Researcher: The target is acyl carrier protein from Spartinivicinus.

Target sequence: MIVDQVVIDQNIIKQKIKSYICSLRDIGGIKLDDDLPLLKLNILDSISLFELIAYLQQEFGMLIPMESIKPENFHSISAICHMVQDYLEQ

Starting minibinder: SIEELIAELLEDAIKRSPNPREAFKKVLRGFILFLRIQRKLAGELGEEAEELFEKVLKIFRKVMKKNVDNWEEYFEEFKKEFKKELNQ

Computed backbone of the complex, before any changes:
Amino acid sequence: MIVDQVVIDQNIIKQKIKSYICSLRDIGGIKLDDDLPLLKLNILDSISLFELIAYLQQEFGMLIPMESIKPENFHSISAICHMVQDYLEQ
Amino acid sequence: SIEELIAELLEDAIKRSPNPREAFKKVLRGFILFLRIQRKLAGELGEEAEELFEKVLKIFRKVMKKNVDNWEEYFEEFKKEFKKELNQ
Repeated sequence: MIVDQVVIDQNIIKQKIKSYICSLRDIGGIKLDDDLPLLKLNILDSISLFELIAYLQQEFGMLIPMESIKPENFHSISAICHMVQDYLEQ
Repeated sequence: SIEELIAELLEDAIKRSPNPREAFKKVLRGFILFLRIQRKLAGELGEEAEELFEKVLKIFRKVMKKNVDNWEEYFEEFKKEFKKELNQ
């Protein structure tokens, strides 16, 4: 099986995350780069963070354990994507 | 840890809000949303949820004491609301 399709899945995960964040709030002219610091810029705040967690669990059929809800996993789109991929590959 | 995340969210919300009580309500609402969703997907929260509840209360109390005059009355009201929402 060609591994190239797994790389496309990463981009799909990132696009779903970006699209959902944009649906939650108007981010103006801020570009949602993969490494944009979502927590420090308050793009993810107390309500939108937990709305994103709910979205991820429903969209990807996963349960995010409480121990995984920490700044290291949610500081950027890349961090969130990595966390999602880790759970999907289990 | 989730404690570290909640503390960060509270400090940021207080910085950005002219009213600290509104900041606490915003963070509470977000956390209650999280607990309701976890309960829906994972079933009833157990001993782990009680530990988390107590840890979160300690963080809220500490931050309220630093930022709210008459914090003791506000914290007791907040604690009642939190327990009510957690037990639904």

Modeller: All structures and binding outcomes here are computational predictions, and none has been measured.

Researcher: The starting binder has no reliable placement, so I2 in its first helix has no assignable contacts. Does I2E weaken binding, as my colleague thinks?

Modeller: Yes, predicted binding is weaker, so I2 stays. Neither version docks convincingly, which leaves the cause unclear.

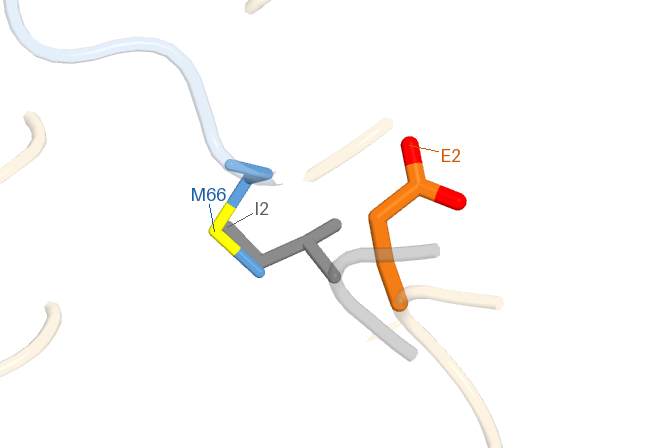
I2E near target M66, with the old binder overlaid on the new pose, the old side chain gray, the new one orange and target residues blue. The close-ups each come from a single predicted structure, whose polar contacts are dashed; only those that persist from model to model count as bonds in the text.

Researcher: Could R16K in helix 1 with G30L in helix 2 boost binding? Neither position has a defined partner.

Modeller: No, the pair is predicted to reduce binding and is dropped. The placement remains uncertain, and neither swap can be singled out.

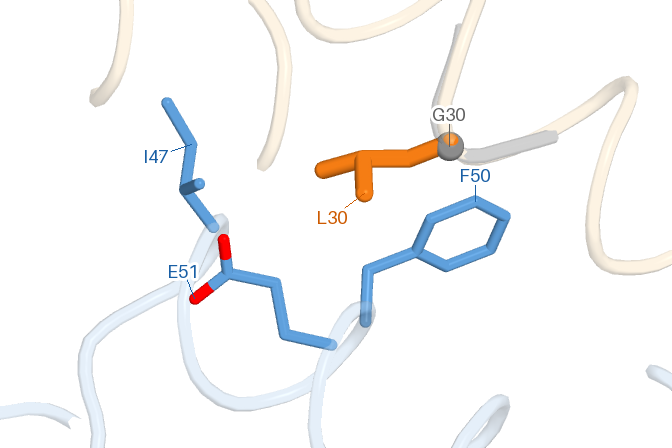
G30L near target I47, F50 and E51, with the old binder overlaid on the new pose.

Researcher: What happens to affinity with E8I, at another helix 1 position without defined contacts?

Modeller: Predicted affinity rises sharply, and this design becomes the running best. The binder now has a clear placement, with I8 against target P71. Replacing a carboxylate with a hydrocarbon probably suits the nonpolar proline ring.

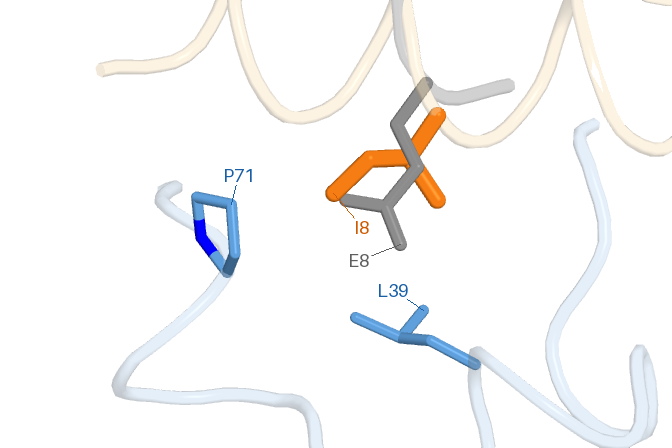
E8I beside target L39 and P71.

Researcher: Binder G30 now grazes target S46, I47 and F50. Is G30L alone bad news?

Modeller: Yes, very bad news for predicted binding, so glycine stays. The model can no longer place the binder reliably. Helix 2 probably lies too close to the target here to fit a leucine.

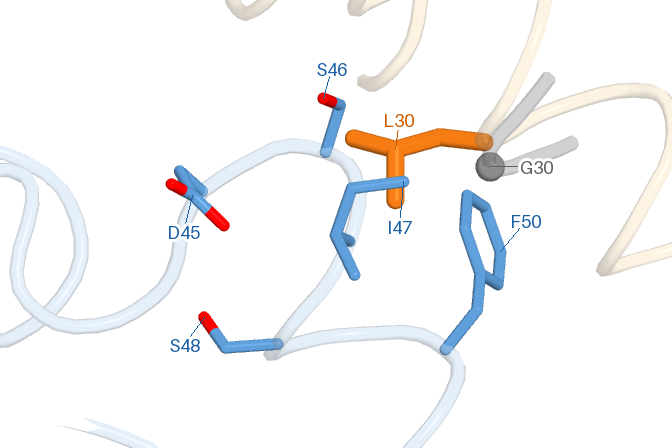
G30L overlaid on the earlier pose, near target D45, S46, I47, S48 and F50.

Researcher: Next door, binder R29 just brushes target I47. Is R29K favourable?

Modeller: It is predicted to be neutral and is not kept. Lysine finds no consistent partner, suggesting that the arginine's light contact contributes little.

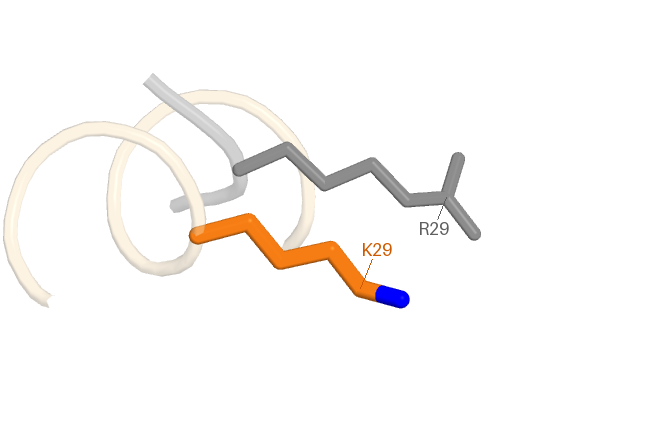
R29K, with no target residue close enough to be drawn.

Researcher: F34 in helix 2 rests against target F50, I53, M66 and I69. Is my colleague right that F34T binds more poorly than the running best?

Modeller: Yes, according to the prediction. Of those partners, threonine keeps only F50. Binder L9 gains target F50 and binder Q38 gains target L63, but that apparently cannot replace a ring spanning the hydrophobic patch.

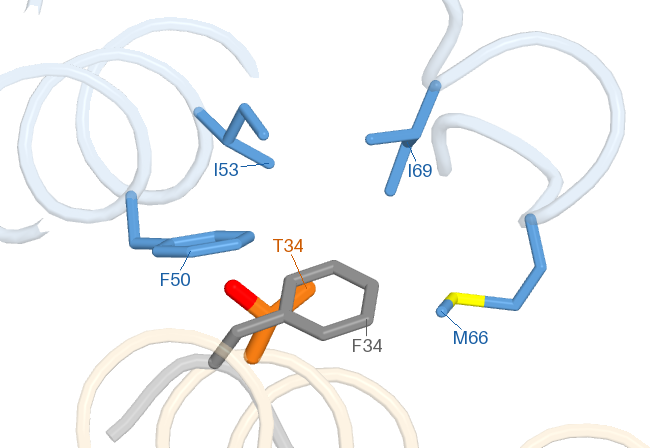
F34T facing target F50, I53, M66 and I69.

Researcher: Binder R16 lies against target N42. Could R16K by itself strengthen binding?

Modeller: No, modelled binding drops, so arginine stays. Lysine keeps both the positive charge and the contact with N42, so the contacts do not explain the loss.

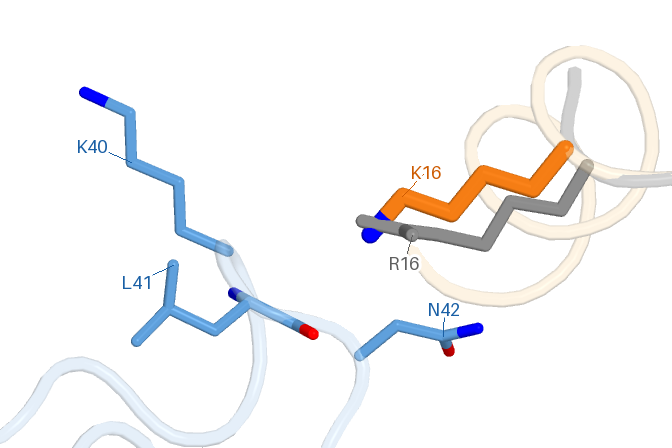
R16K near target K40, L41 and N42.

Researcher: What does F34W do to affinity, with a larger ring replacing the one on target F50, I53, M66 and I69?

Modeller: Computed affinity falls. Tryptophan reaches the same residues, but binder I6 loses target F50. With threonine also worse, the patch seems to suit the size and shape of phenylalanine, which stays.

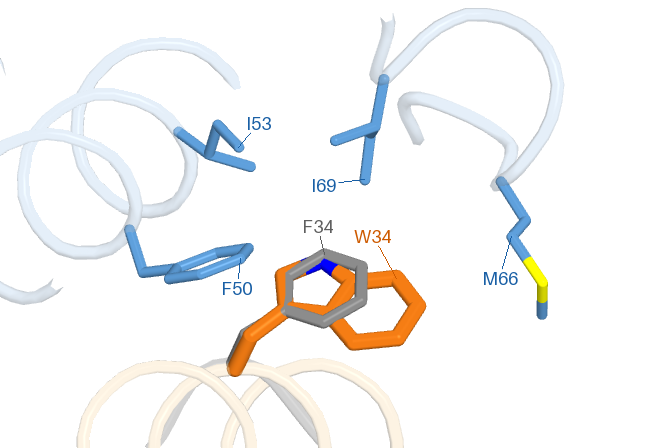
F34W facing target F50, I53, M66 and I69.

Researcher: Binder I2 now leans on target I69, and their backbones share a hydrogen bond. Is I2Q bad news?

Modeller: No, it is very good news for predicted binding, and joins E8I in the running best. Q2 hydrogen-bonds to the backbone of target M66 and I69. Binder S1 gains a backbone hydrogen bond to target E72, and binder E48 and A49 meet target M66, although binder I6 and I8 lose target F50 and P71 respectively. The amide probably anchors the helix tip by pairing with exposed backbone groups.

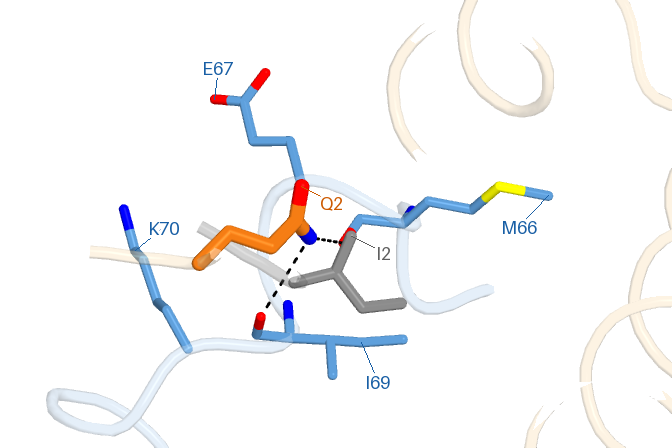
I2Q beside target M66, E67, I69 and K70.

Researcher: E4 in helix 1 sits on target P71, near the like charge of target E72. Is E4Q a favourable change?

Modeller: It is neither favourable nor harmful in the model, so E4 stays. Glutamine keeps the proline contact and removes the charge, suggesting that the repulsion costs little.

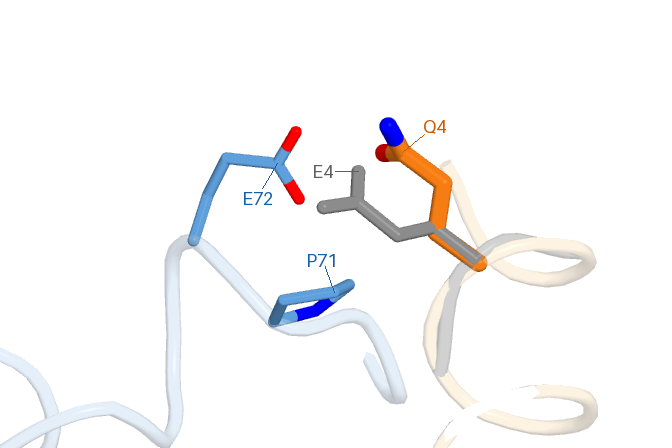
E4Q beside target P71 and E72.

Researcher: Binder F34 covers the hydrophobic patch, while Q38, a turn along, touches target M66 and hydrogen-bonds to target Q57 and the I64 backbone. My colleague expects F34M with Q38V to bind more poorly. Is that so?

Modeller: Yes, predicted binding is far weaker, with no dependable docking, and both are dropped. Losing the ring and the hydrogen-bonding amide could each matter, but their effects cannot be separated here.

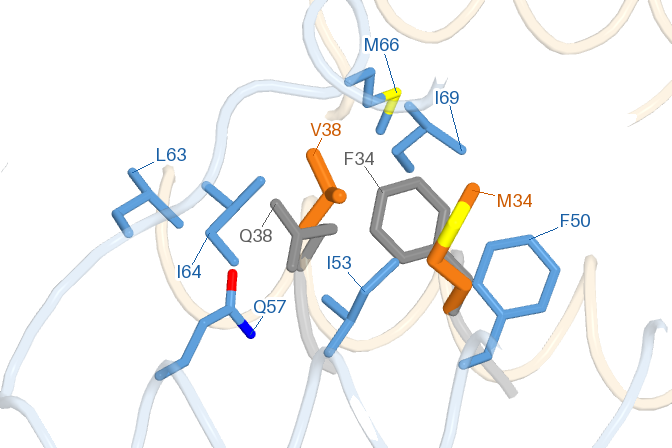
F34M and Q38V overlaid on the earlier pose, near target F50, I53, Q57, I64, M66 and I69.

Researcher: L33 in helix 2 skims target F50 and E51. E48 in helix 3 touches target M66 and hydrogen-bonds to the M66 and E67 backbone. Could L33F with E48A boost binding?

Modeller: Yes, predicted binding improves, and both enter the running best. F33 lies against target F50, E51 and A54, while A48 keeps M66 without the hydrogen bonds. The ring may fill spare space, and alanine may avoid burying a charge, but neither swap can take the credit alone.

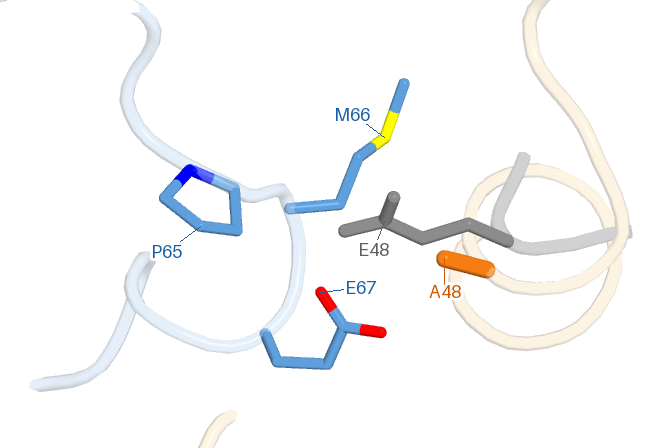
E48A beside target P65, M66 and E67.

Researcher: Binder I8 now makes only glancing contact with target L39. What happens to affinity with I8V?

Modeller: Predicted affinity falls steeply, so isoleucine stays. Valine has no lasting target contact, binder E4 loses target P71, and binder D12 loses target N42. Isoleucine's extra carbon may help seat helix 1 more than its light contact suggests.

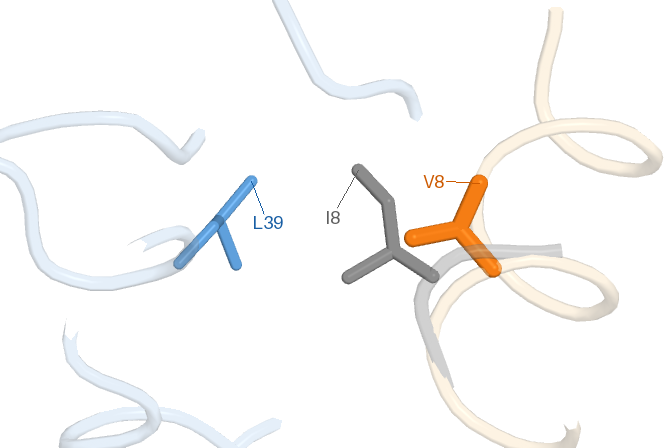
I8V near target L39.

Researcher: Is E4D bad news? It shortens the binder glutamate that rests on target P71 near E72.

Modeller: Yes, it is bad news for modelled binding and is dropped. Aspartate hardly reaches P71, though binder L35 gains target M66. Since glutamine is tolerated, length seems to matter more than charge.

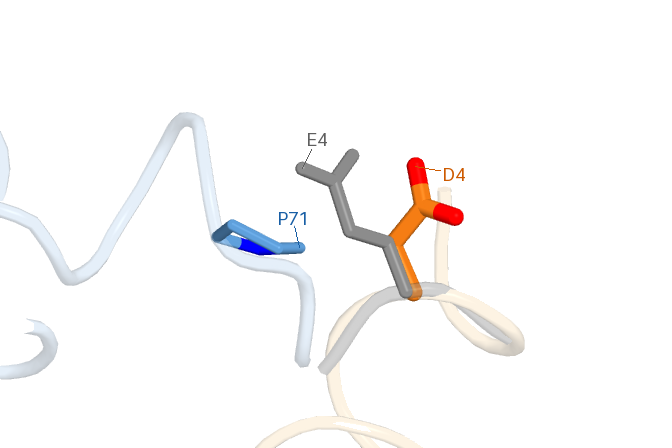
E4D beside target P71.

Researcher: Binder A48 sits against target M66. Is A48Y favourable?

Modeller: No, it is predicted to be strongly unfavourable, and the placement becomes uncertain, so alanine stays. A space that accepts alanine or flexible glutamate may have no room for a rigid ring.

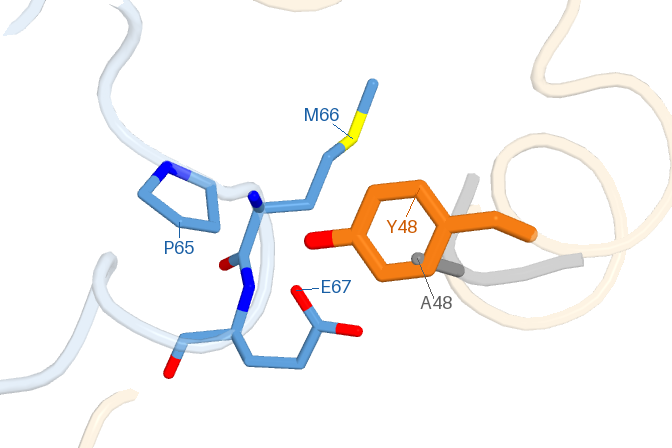
A48Y overlaid on the earlier pose, near target P65, M66 and E67.

Researcher: Binder Q2 bonds to the target backbone at M66 and I69, and binder R29 brushes target I47. Does Q2I with R29K bind more poorly, as my colleague suspects?

Modeller: Yes, the prediction agrees, and neither is kept. I2 regains its packing and backbone bond with target I69. Binder K29, I8 and L52 settle on target I47, P71 and M66 respectively, while binder D12 and Q38 lose their packing on target N42 and M66. R29K alone is neutral in an earlier design, so losing the glutamine is the likelier cause.

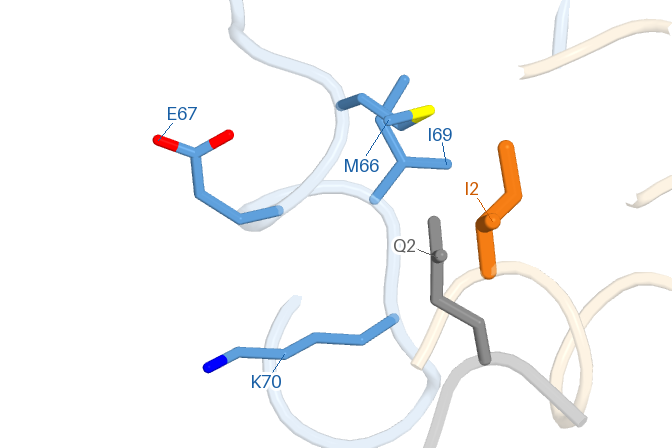
Q2I beside target M66, E67, I69 and K70.

Researcher: In helix 1, K15 has no regular partner and R16 touches target N42. Could K15A with R16N improve binding?

Modeller: No, binding is expected to stay level, and the running best is unchanged. A15 remains out of contact and N16 only grazes N42. Close packing there seems dispensable, which leaves the loss with R16K unexplained.

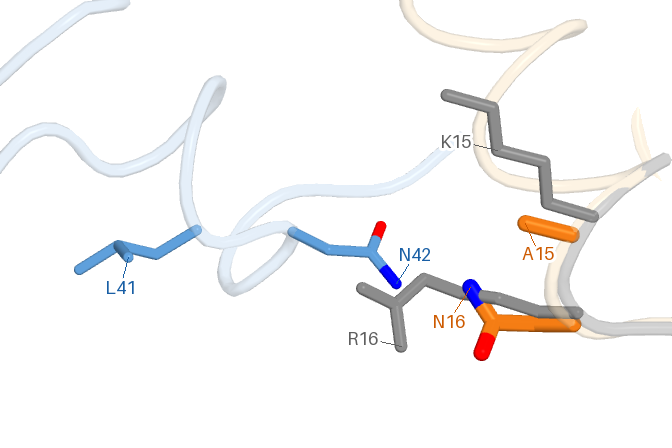
K15A and R16N near target L41 and N42.

Researcher: Binder D12 rests on target N42, and binder G30 lightly meets target S46, I47 and F50. What happens to affinity with D12F and G30L together?

Modeller: Computed affinity falls sharply, with no trustworthy placement, so both are dropped. G30L alone does the same, so crowding there may be enough, and the effect of D12F remains unknown.

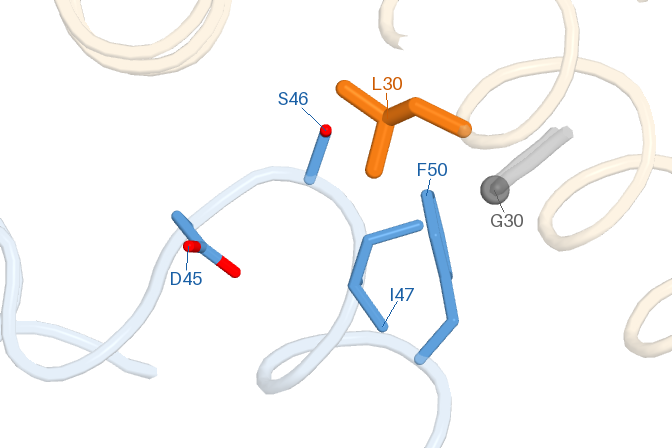
G30L overlaid on the earlier pose, near target D45, S46, I47 and F50.

Researcher: Is Q2L bad news, given the binder glutamine's bonds to the backbone of target M66 and I69?

Modeller: Yes, predicted binding weakens. Like isoleucine, leucine lies against target I69 and shares a backbone hydrogen bond with it. Binder I8 and L9 gain target P71 and F50 respectively, while binder D12 loses target N42. Hydrocarbon packing apparently cannot replace the amide's bonds.

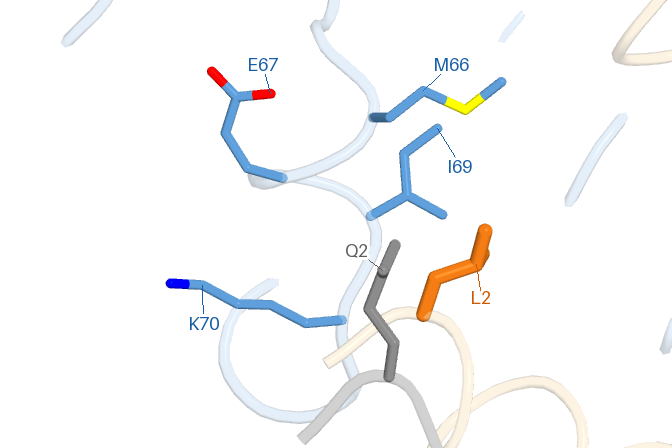
Q2L beside target M66, E67, I69 and K70.

Researcher: Which design is best overall?

Modeller: The one carrying I2Q, E8I, L33F and E48A. It has a confidently modelled interface and is predicted to bind far better than the start.

Its sequence: SQEELIAILLEDAIKRSPNPREAFKKVLRGFIFFLRIQRKLAGELGEAAEELFEKVLKIFRKVMKKNVDNWEEYFEEFKKEFKKELNQ

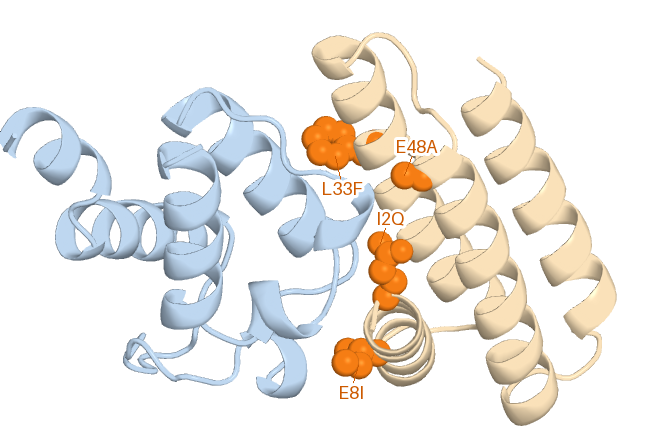
The final complex, with the target pale blue, the binder pale orange and the side chains that differ from the start as orange spheres.

Researcher: What does this target want from a binder?

Modeller: The predictions favour a hydrophobic centre edged by hydrogen bonds. Binder F34 covers target F50, I53, M66 and I69, and does better than threonine or tryptophan. Binder F31 and F33 also meet target F50. Binder L5 and L9 lie around target L49, and binder L41 meets target Q57 and L63, though no swap probes these leucines or F31.

At the edges, the models favour glutamine at binder position 2 for bonding to the target backbone, isoleucine at 8, and glutamate or glutamine at 4 to reach target P71. Binder Q38 adds hydrogen bonds and binder K26 forms a salt bridge with target D45, although their individual worth is untested.

Where the binder comes close, the predictions favour glycine at 30 and, together with F33, alanine at 48. They argue against leucine at 30, tyrosine at 48, branched hydrocarbons at 2 and shorter side chains at 4 or 8.